Designing a nanobody against RepB

The target is the replication protein RepB from Bifidobacterium, or possibly one domain of it.

Target sequence: MTIQTIRKKRPLPAKELAEAYGVSVRTIKYWNSQTREDWIDEQATLRESIRAYHDDDGHSWSQTAEHFNMTQGAVRQRAYRARKEREAEAKAARPE

The binder is a nanobody of 118 residues, initially without a reliable modelled pose.

Starting sequence: QVQLQESGGGLVQAGGSLRLSCAGSGRTSSILIMAWFRQAPGKEREFVSSILLRKGTPVYRDSVKGRFTIARDNAANAVYLQMNSLKPEDTAVYYCAAGYSITDFPYWGQGTQVTVSS

A model of the two together, with the target as the first chain:
Amino acid sequence: MTIQTIRKKRPLPAKELAEAYGVSVRTIKYWNSQTREDWIDEQATLRESIRAYHDDDGHSWSQTAEHFNMTQGAVRQRAYRARKEREAEAKAARPE
Amino acid sequence: QVQLQESGGGLVQAGGSLRLSCAGSGRTSSILIMAWFRQAPGKEREFVSSILLRKGTPVYRDSVKGRFTIARDNAANAVYLQMNSLKPEDTAVYYCAAGYSITDFPYWGQGTQVTVSS
């Protein structure tokens, strides 16, 4: 556990981070946006895993909830969102 | 539950090059970012470079930009720091770090010494 983990309730201003890291403020803002994008991608991967565990592997919602340590409502909602994401990706994969 | 091991440090003449490696093991699947920090004697630890593991996006401290290059090897769970045009002020212990954001690095290696002679 780092000092930053202990104090993550209030992030440091971009100017202070830029000084601490020896980079420009623009670089800090870019860096933060890219790590946010990575987190968003990880959440999408989790949603697809939940969908596949139920839809493809044939586990019940109760089994899925237990496996992912979530409520049944939460796993159902995430699976629903993943189905919509798959539909959107399939639509976008048709180039013309 | 992530272990990091640095290698590749050593003694080199000014203008020379070194390549540092950092191998990650353990539960690495949730790690989003890896970075290099360094600490010279009597100074505070400072950021050198980082790389986002999914996209490969690098960030460099301004003083090393153009001389150092960070890269990742997905198959090896490793990151590398190619250090060119080394200067005596680059002399430090170099640490590999891994974590989840630019301000959240819970995992650290033991460090590898880089010494640049004039």

The site is a largely helical stretch of the target from L17 to E42, including a loop at G22 to S24. Numbering runs sequentially along each chain, without an antibody scheme. However plausible they look, all structures and binding effects here are computed, not measured.

1. What follows from changing the binder's L to M at position 32 (CDR1) and D to S at position 104 (CDR3)? Result: Predicted affinity is essentially unchanged. Neither version settles convincingly on the target, leaving no contacts to compare. The starting sequence remains the working design.

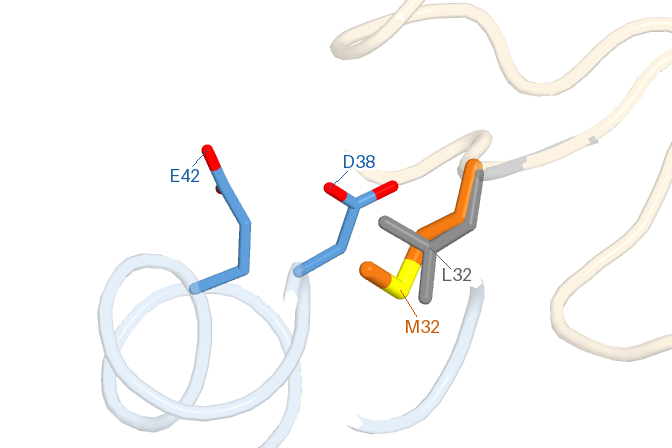
L to M at position 32 near target D38 and E42, with the old side chain gray, the new one orange and target residues blue, as in every close-up. The close-ups each come from a single predicted structure, whose polar contacts are dashed; the description keeps to bonds found in a majority of the models.

2. What does I to N at position 102, in CDR3, do? Result: Predicted affinity is higher, and the change is kept. A credible pose emerges, with binder N102 lying against target W31 and hydrogen bonding to target N32 and, through backbone, to target Y21. Unlike isoleucine, asparagine has an amide that can donate and accept hydrogen bonds, which probably suits this partly polar spot.

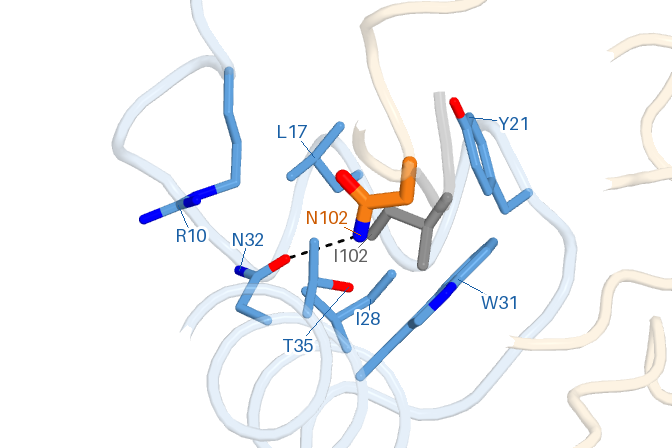
I to N at position 102, with target Y21, W31 and N32.

3. How does P to I at position 106, in CDR3, fare? Result: It lowers predicted affinity and is dropped. Neither residue touches the target consistently, so contacts offer no explanation. Proline's rigidity may help shape the loop.

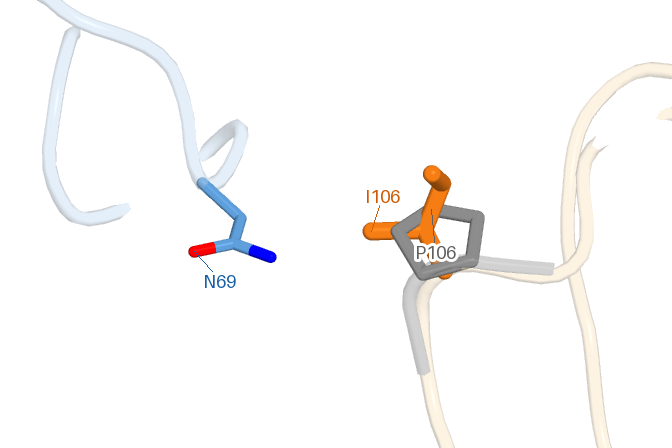
P to I at position 106, with target N69.

4. What about F to G at position 105, also in CDR3? Result: Predicted affinity is much lower, so F105 stays. The binder's ring only grazes target Y21, yet without it the pose becomes unreliable. It may support the loop, which glycine would leave more flexible.

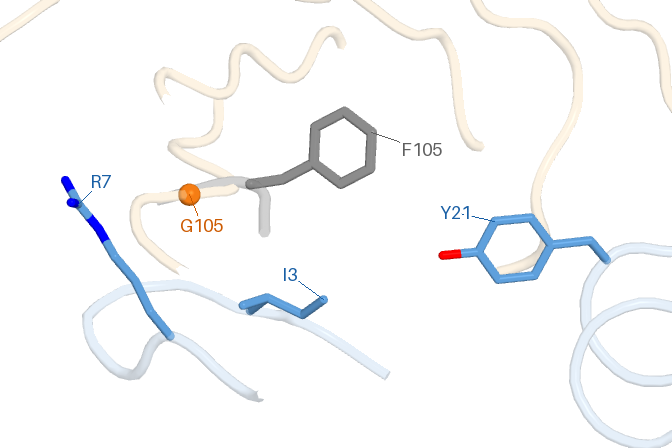
F to G at position 105, with target I3, R7 and Y21.

5. What happens with L to F at position 53 (CDR2) plus N to D at position 102? Result: The pair gives far lower predicted affinity and is discarded. Binder L53 had brushed target D38, and binder N102 had engaged target Y21, W31 and N32; now no dependable pose remains. Aspartate adds a charge and lacks the amide's hydrogen-bond donor, but the bulkier F53 could also be responsible.

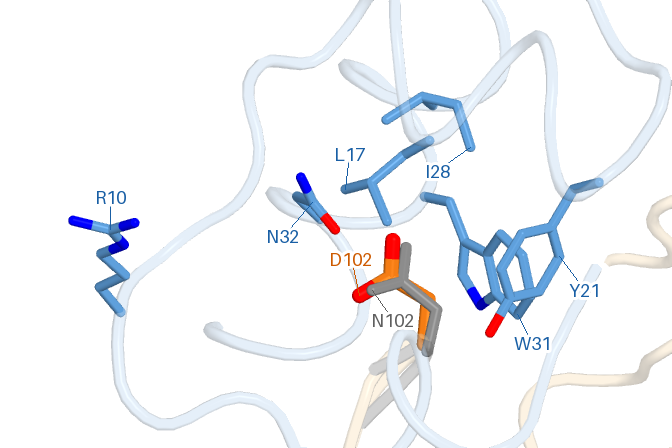
N to D at position 102, with target Y21, W31 and N32.

6. How does CDR3 respond to Y to R at position 100 with F to G at position 105? Result: Predicted affinity is again much lower, and neither change is kept. The binder's rings had lightly touched target T35 and Y21, respectively, and the variant has no trustworthy pose. Glycine alone did this in trial 4, so the arginine's effect is unknown.

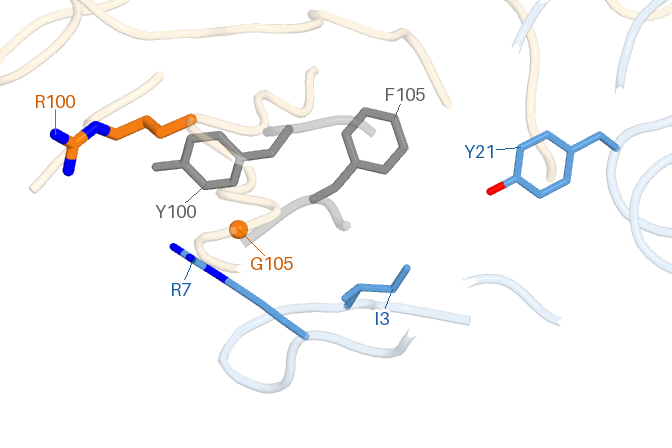
Y to R at position 100 and F to G at position 105, with target I3, R7 and Y21.

7. What comes of V to I at position 59, in CDR2? Result: Predicted affinity is higher, and I59 joins the working design. Valine reached only target W31, whereas isoleucine also meets target T27 and Y30. Its extra carbon plausibly covers more of this aromatic surface. Elsewhere, binder L52 moves from target T35 to W31, and binder N102 settles against target Y21.

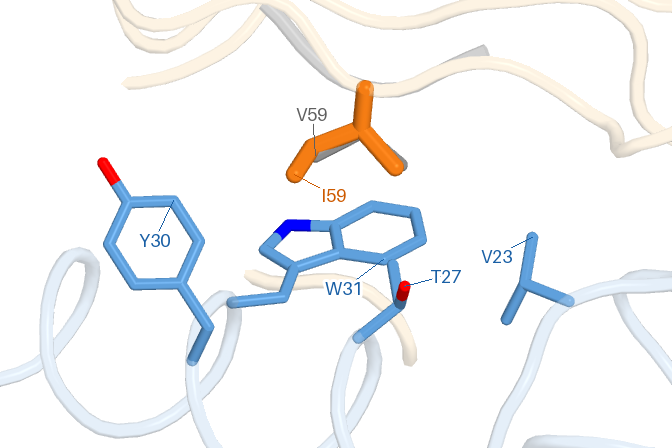
V to I at position 59, with target T27, Y30 and W31.

8. What is the effect of S to K at position 101, in CDR3? Result: Lower predicted affinity leaves serine in place. It had skimmed target T35, while the long, charged lysine finds no lasting partner. Binder R27 gains a salt bridge to target D57, but binder R54 loses its bridge to target E42 and binder N102 its packing with target Y21. Those losses may outweigh the gain.

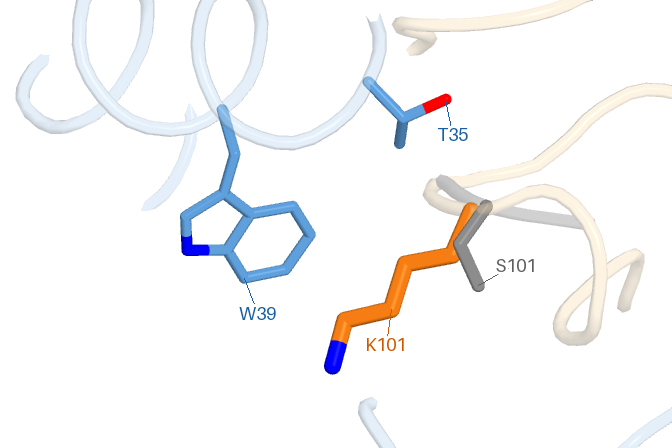
S to K at position 101, with target T35 and W39.

9. How does S to T at position 50, in CDR2, compare? Result: Predicted affinity is lower, and the change is dropped. Both residues rest against target W31, but the pose shifts: binder K55 gains a hydrogen bond to target Q34, and binder L32 leaves target W39. Room beside the tryptophan may be too tight for an added methyl group.

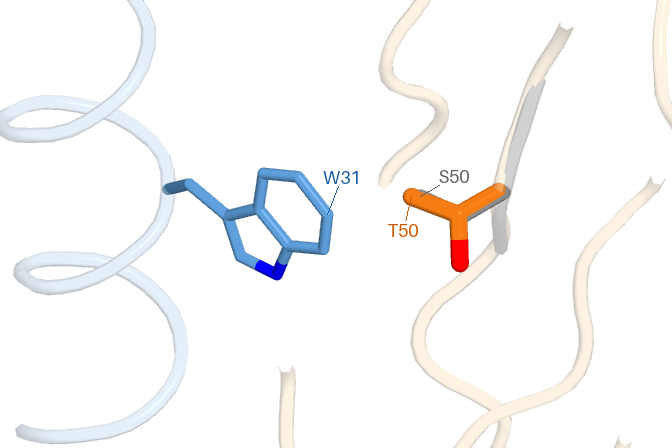
S to T at position 50, with target W31.

10. What does F to Y at position 105 bring? Result: It brings much lower predicted affinity, so phenylalanine is retained. Tyrosine still grazes target Y21 and now also W31, while binder I59 loses target Y30 and binder N102 loses its packing with Y21. These differences hardly explain so large a drop. Together with the glycine result, they suggest a need for a ring without a polar hydroxyl.

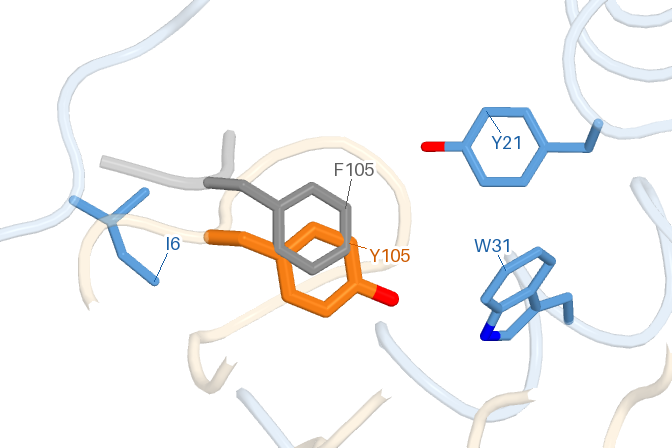
F to Y at position 105, with target I6, Y21 and W31.

11. What happens with L to I at position 52, in CDR2? Result: Predicted affinity is lower, and the working design stands. Leucine lies against target W31 and Q34; isoleucine, branching nearer the backbone, meets Q34 and D38. Giving up the aromatic contact may be costly in this setting, though neighbouring contacts also rearrange.

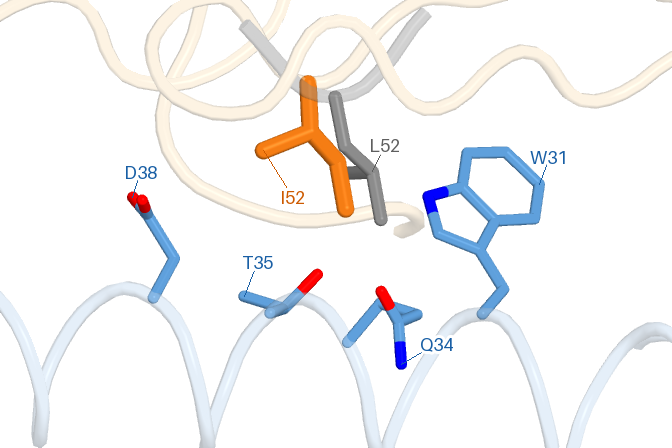
L to I at position 52, with target W31, Q34 and D38.

12. What about I to Q at position 33 (CDR1) alongside T to I at position 57 (CDR2)? Result: Together they make predicted affinity higher, and both are kept. Binder Q33 replaces nonpolar contact with target W31 by hydrogen bonds to W31 and T35. Binder I57 keeps threonine's contact with target Y30 and extends to Q34. Either could account for the gain. Meanwhile, binder D104 forms a salt bridge with target R7, and binder L52 leaves W31.

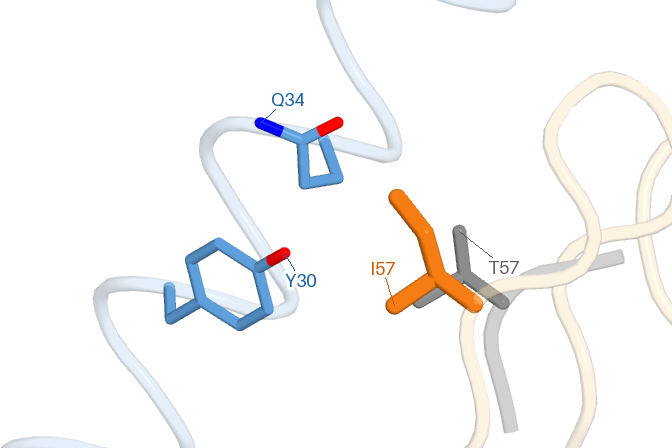
T to I at position 57, with target Y30 and Q34.

13. How does L to S at position 32 fare with L to I at position 52? Result: Predicted affinity is higher, and both changes carry forward. Binder L32 had leaned on target D38 and W39, whereas serine just brushes D38. Binder I52 keeps target Q34 and adds D38. Binder R54 gains a salt bridge to D38, and binder K55 switches its bridge from target E37 to D41. Unlike in trial 11, leucine 52 had no W31 contact left to lose, which may matter, but neither change can be credited alone.

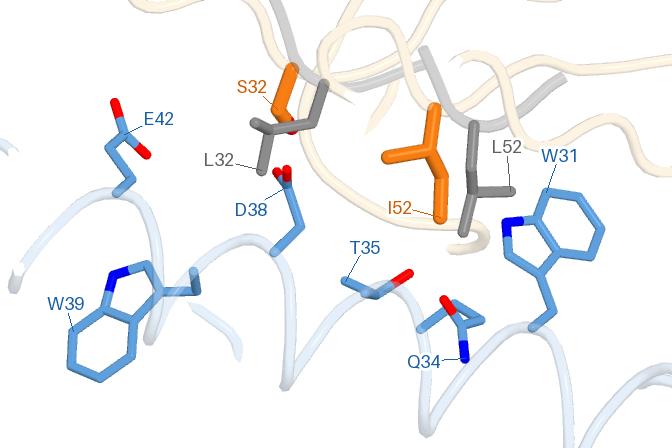
L to S at position 32 and L to I at position 52, with target Q34, D38 and W39.

14. What follows from R to Q at position 27 (CDR1) and R to A at position 54 (CDR2)? Result: Predicted affinity is far lower, and both arginines stay. The variant has no convincing pose. Binder R27 had no stable contact, while binder R54 formed salt bridges with target D38 and E42. Losing those is the likelier cause, though it is not tested separately.

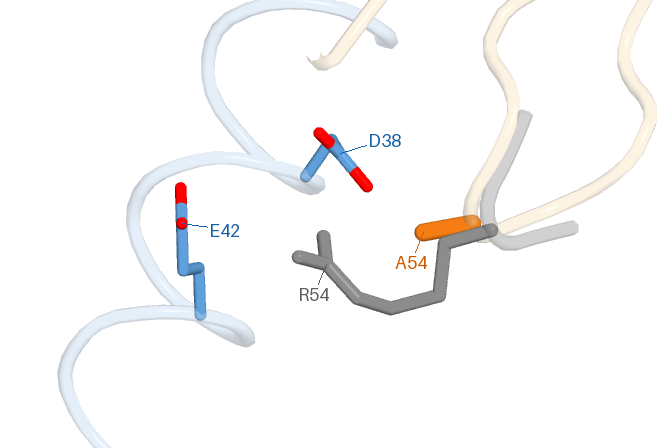
R to A at position 54, with target D38 and E42.

15. What do I to K at position 52 and T to Y at position 103 (CDR3) do? Result: They leave predicted affinity much lower and are discarded. Binder K52 trades target Q34 and D38 for W31, hydrogen bonding to its backbone. Binder Y103 reaches target K8 and P11, whereas threonine grazed L17 and Y21. The pose shifts, breaking binder Q33's bond to target T35 and binder R54's bridge to D38, which the new contacts apparently cannot offset.

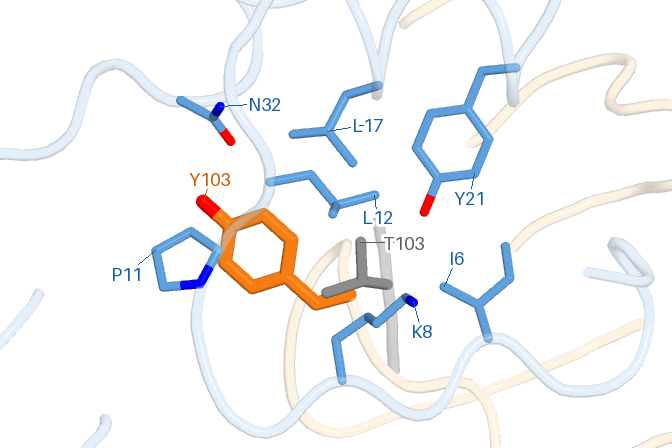
T to Y at position 103, with target K8, P11, L17 and Y21.

16. What comes of S to F at position 50 with D to W at position 104? Result: Much lower predicted affinity rules out the pair, and no reliable pose survives. Binder S50 had sat against target W31, while binder D104 by now had no persistent contact. Crowding at position 50 would fit the threonine result, but the new tryptophan may contribute too.

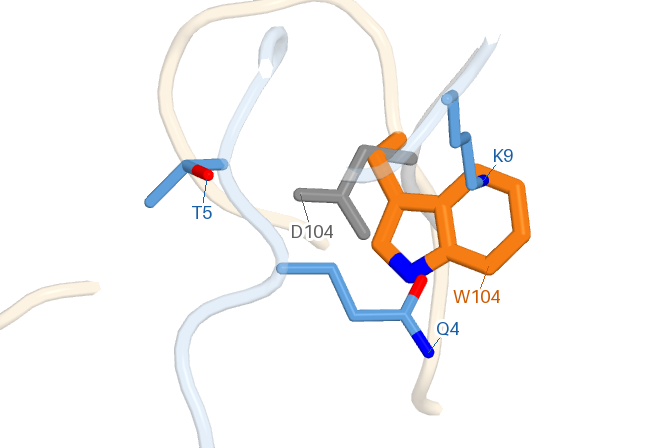
D to W at position 104, with target Q4, T5 and K9.

The best design overall comes from trial 13 and carries S32, Q33, I52, I57, I59 and N102. Its predicted affinity is far higher than the start's, and its modelled interface is moderately confident.

Final sequence: QVQLQESGGGLVQAGGSLRLSCAGSGRTSSISQMAWFRQAPGKEREFVSSIILRKGIPIYRDSVKGRFTIARDNAANAVYLQMNSLKPEDTAVYYCAAGYSNTDFPYWGQGTQVTVSS

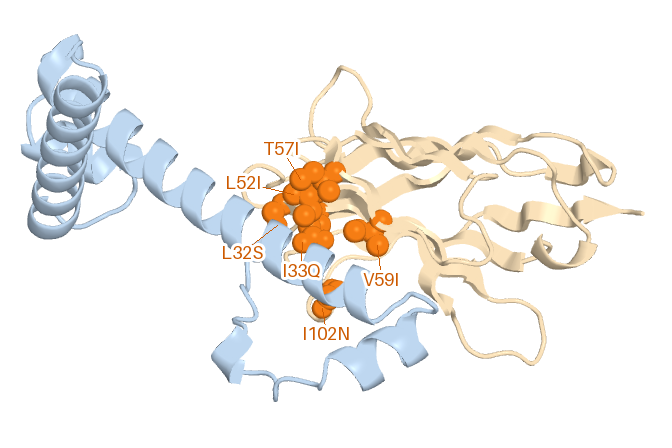
The final complex, with the target pale blue, the binder pale orange and side chains that differ from the start as orange spheres.

The predictions favor a binder that surrounds the target's aromatic Y21, Y30 and W31. Nonpolar binder residues F47, I57, I59 and F105 cover these rings, with a small S50 beside W31, while I52 meets target Q34 and D38. Neutral amides supply hydrogen bonds, from binder N102 to target Y21 and N32 and from binder Q33 to target W31 and T35. Positive binder residues R54 and K55 pair with the acidic target patch of D38, D41 and E42. Binder framework residues R61 and D62, never varied, hydrogen bond to the target backbone at Y21 and G22.

In the binder, the predictions disfavor a larger residue at 50, lysine at 101, glycine or tyrosine at 105 and isoleucine in place of P106. Alanine at 54, aspartate at 102, lysine at 52 and tyrosine at 103 also look risky, though each is tested only alongside another change.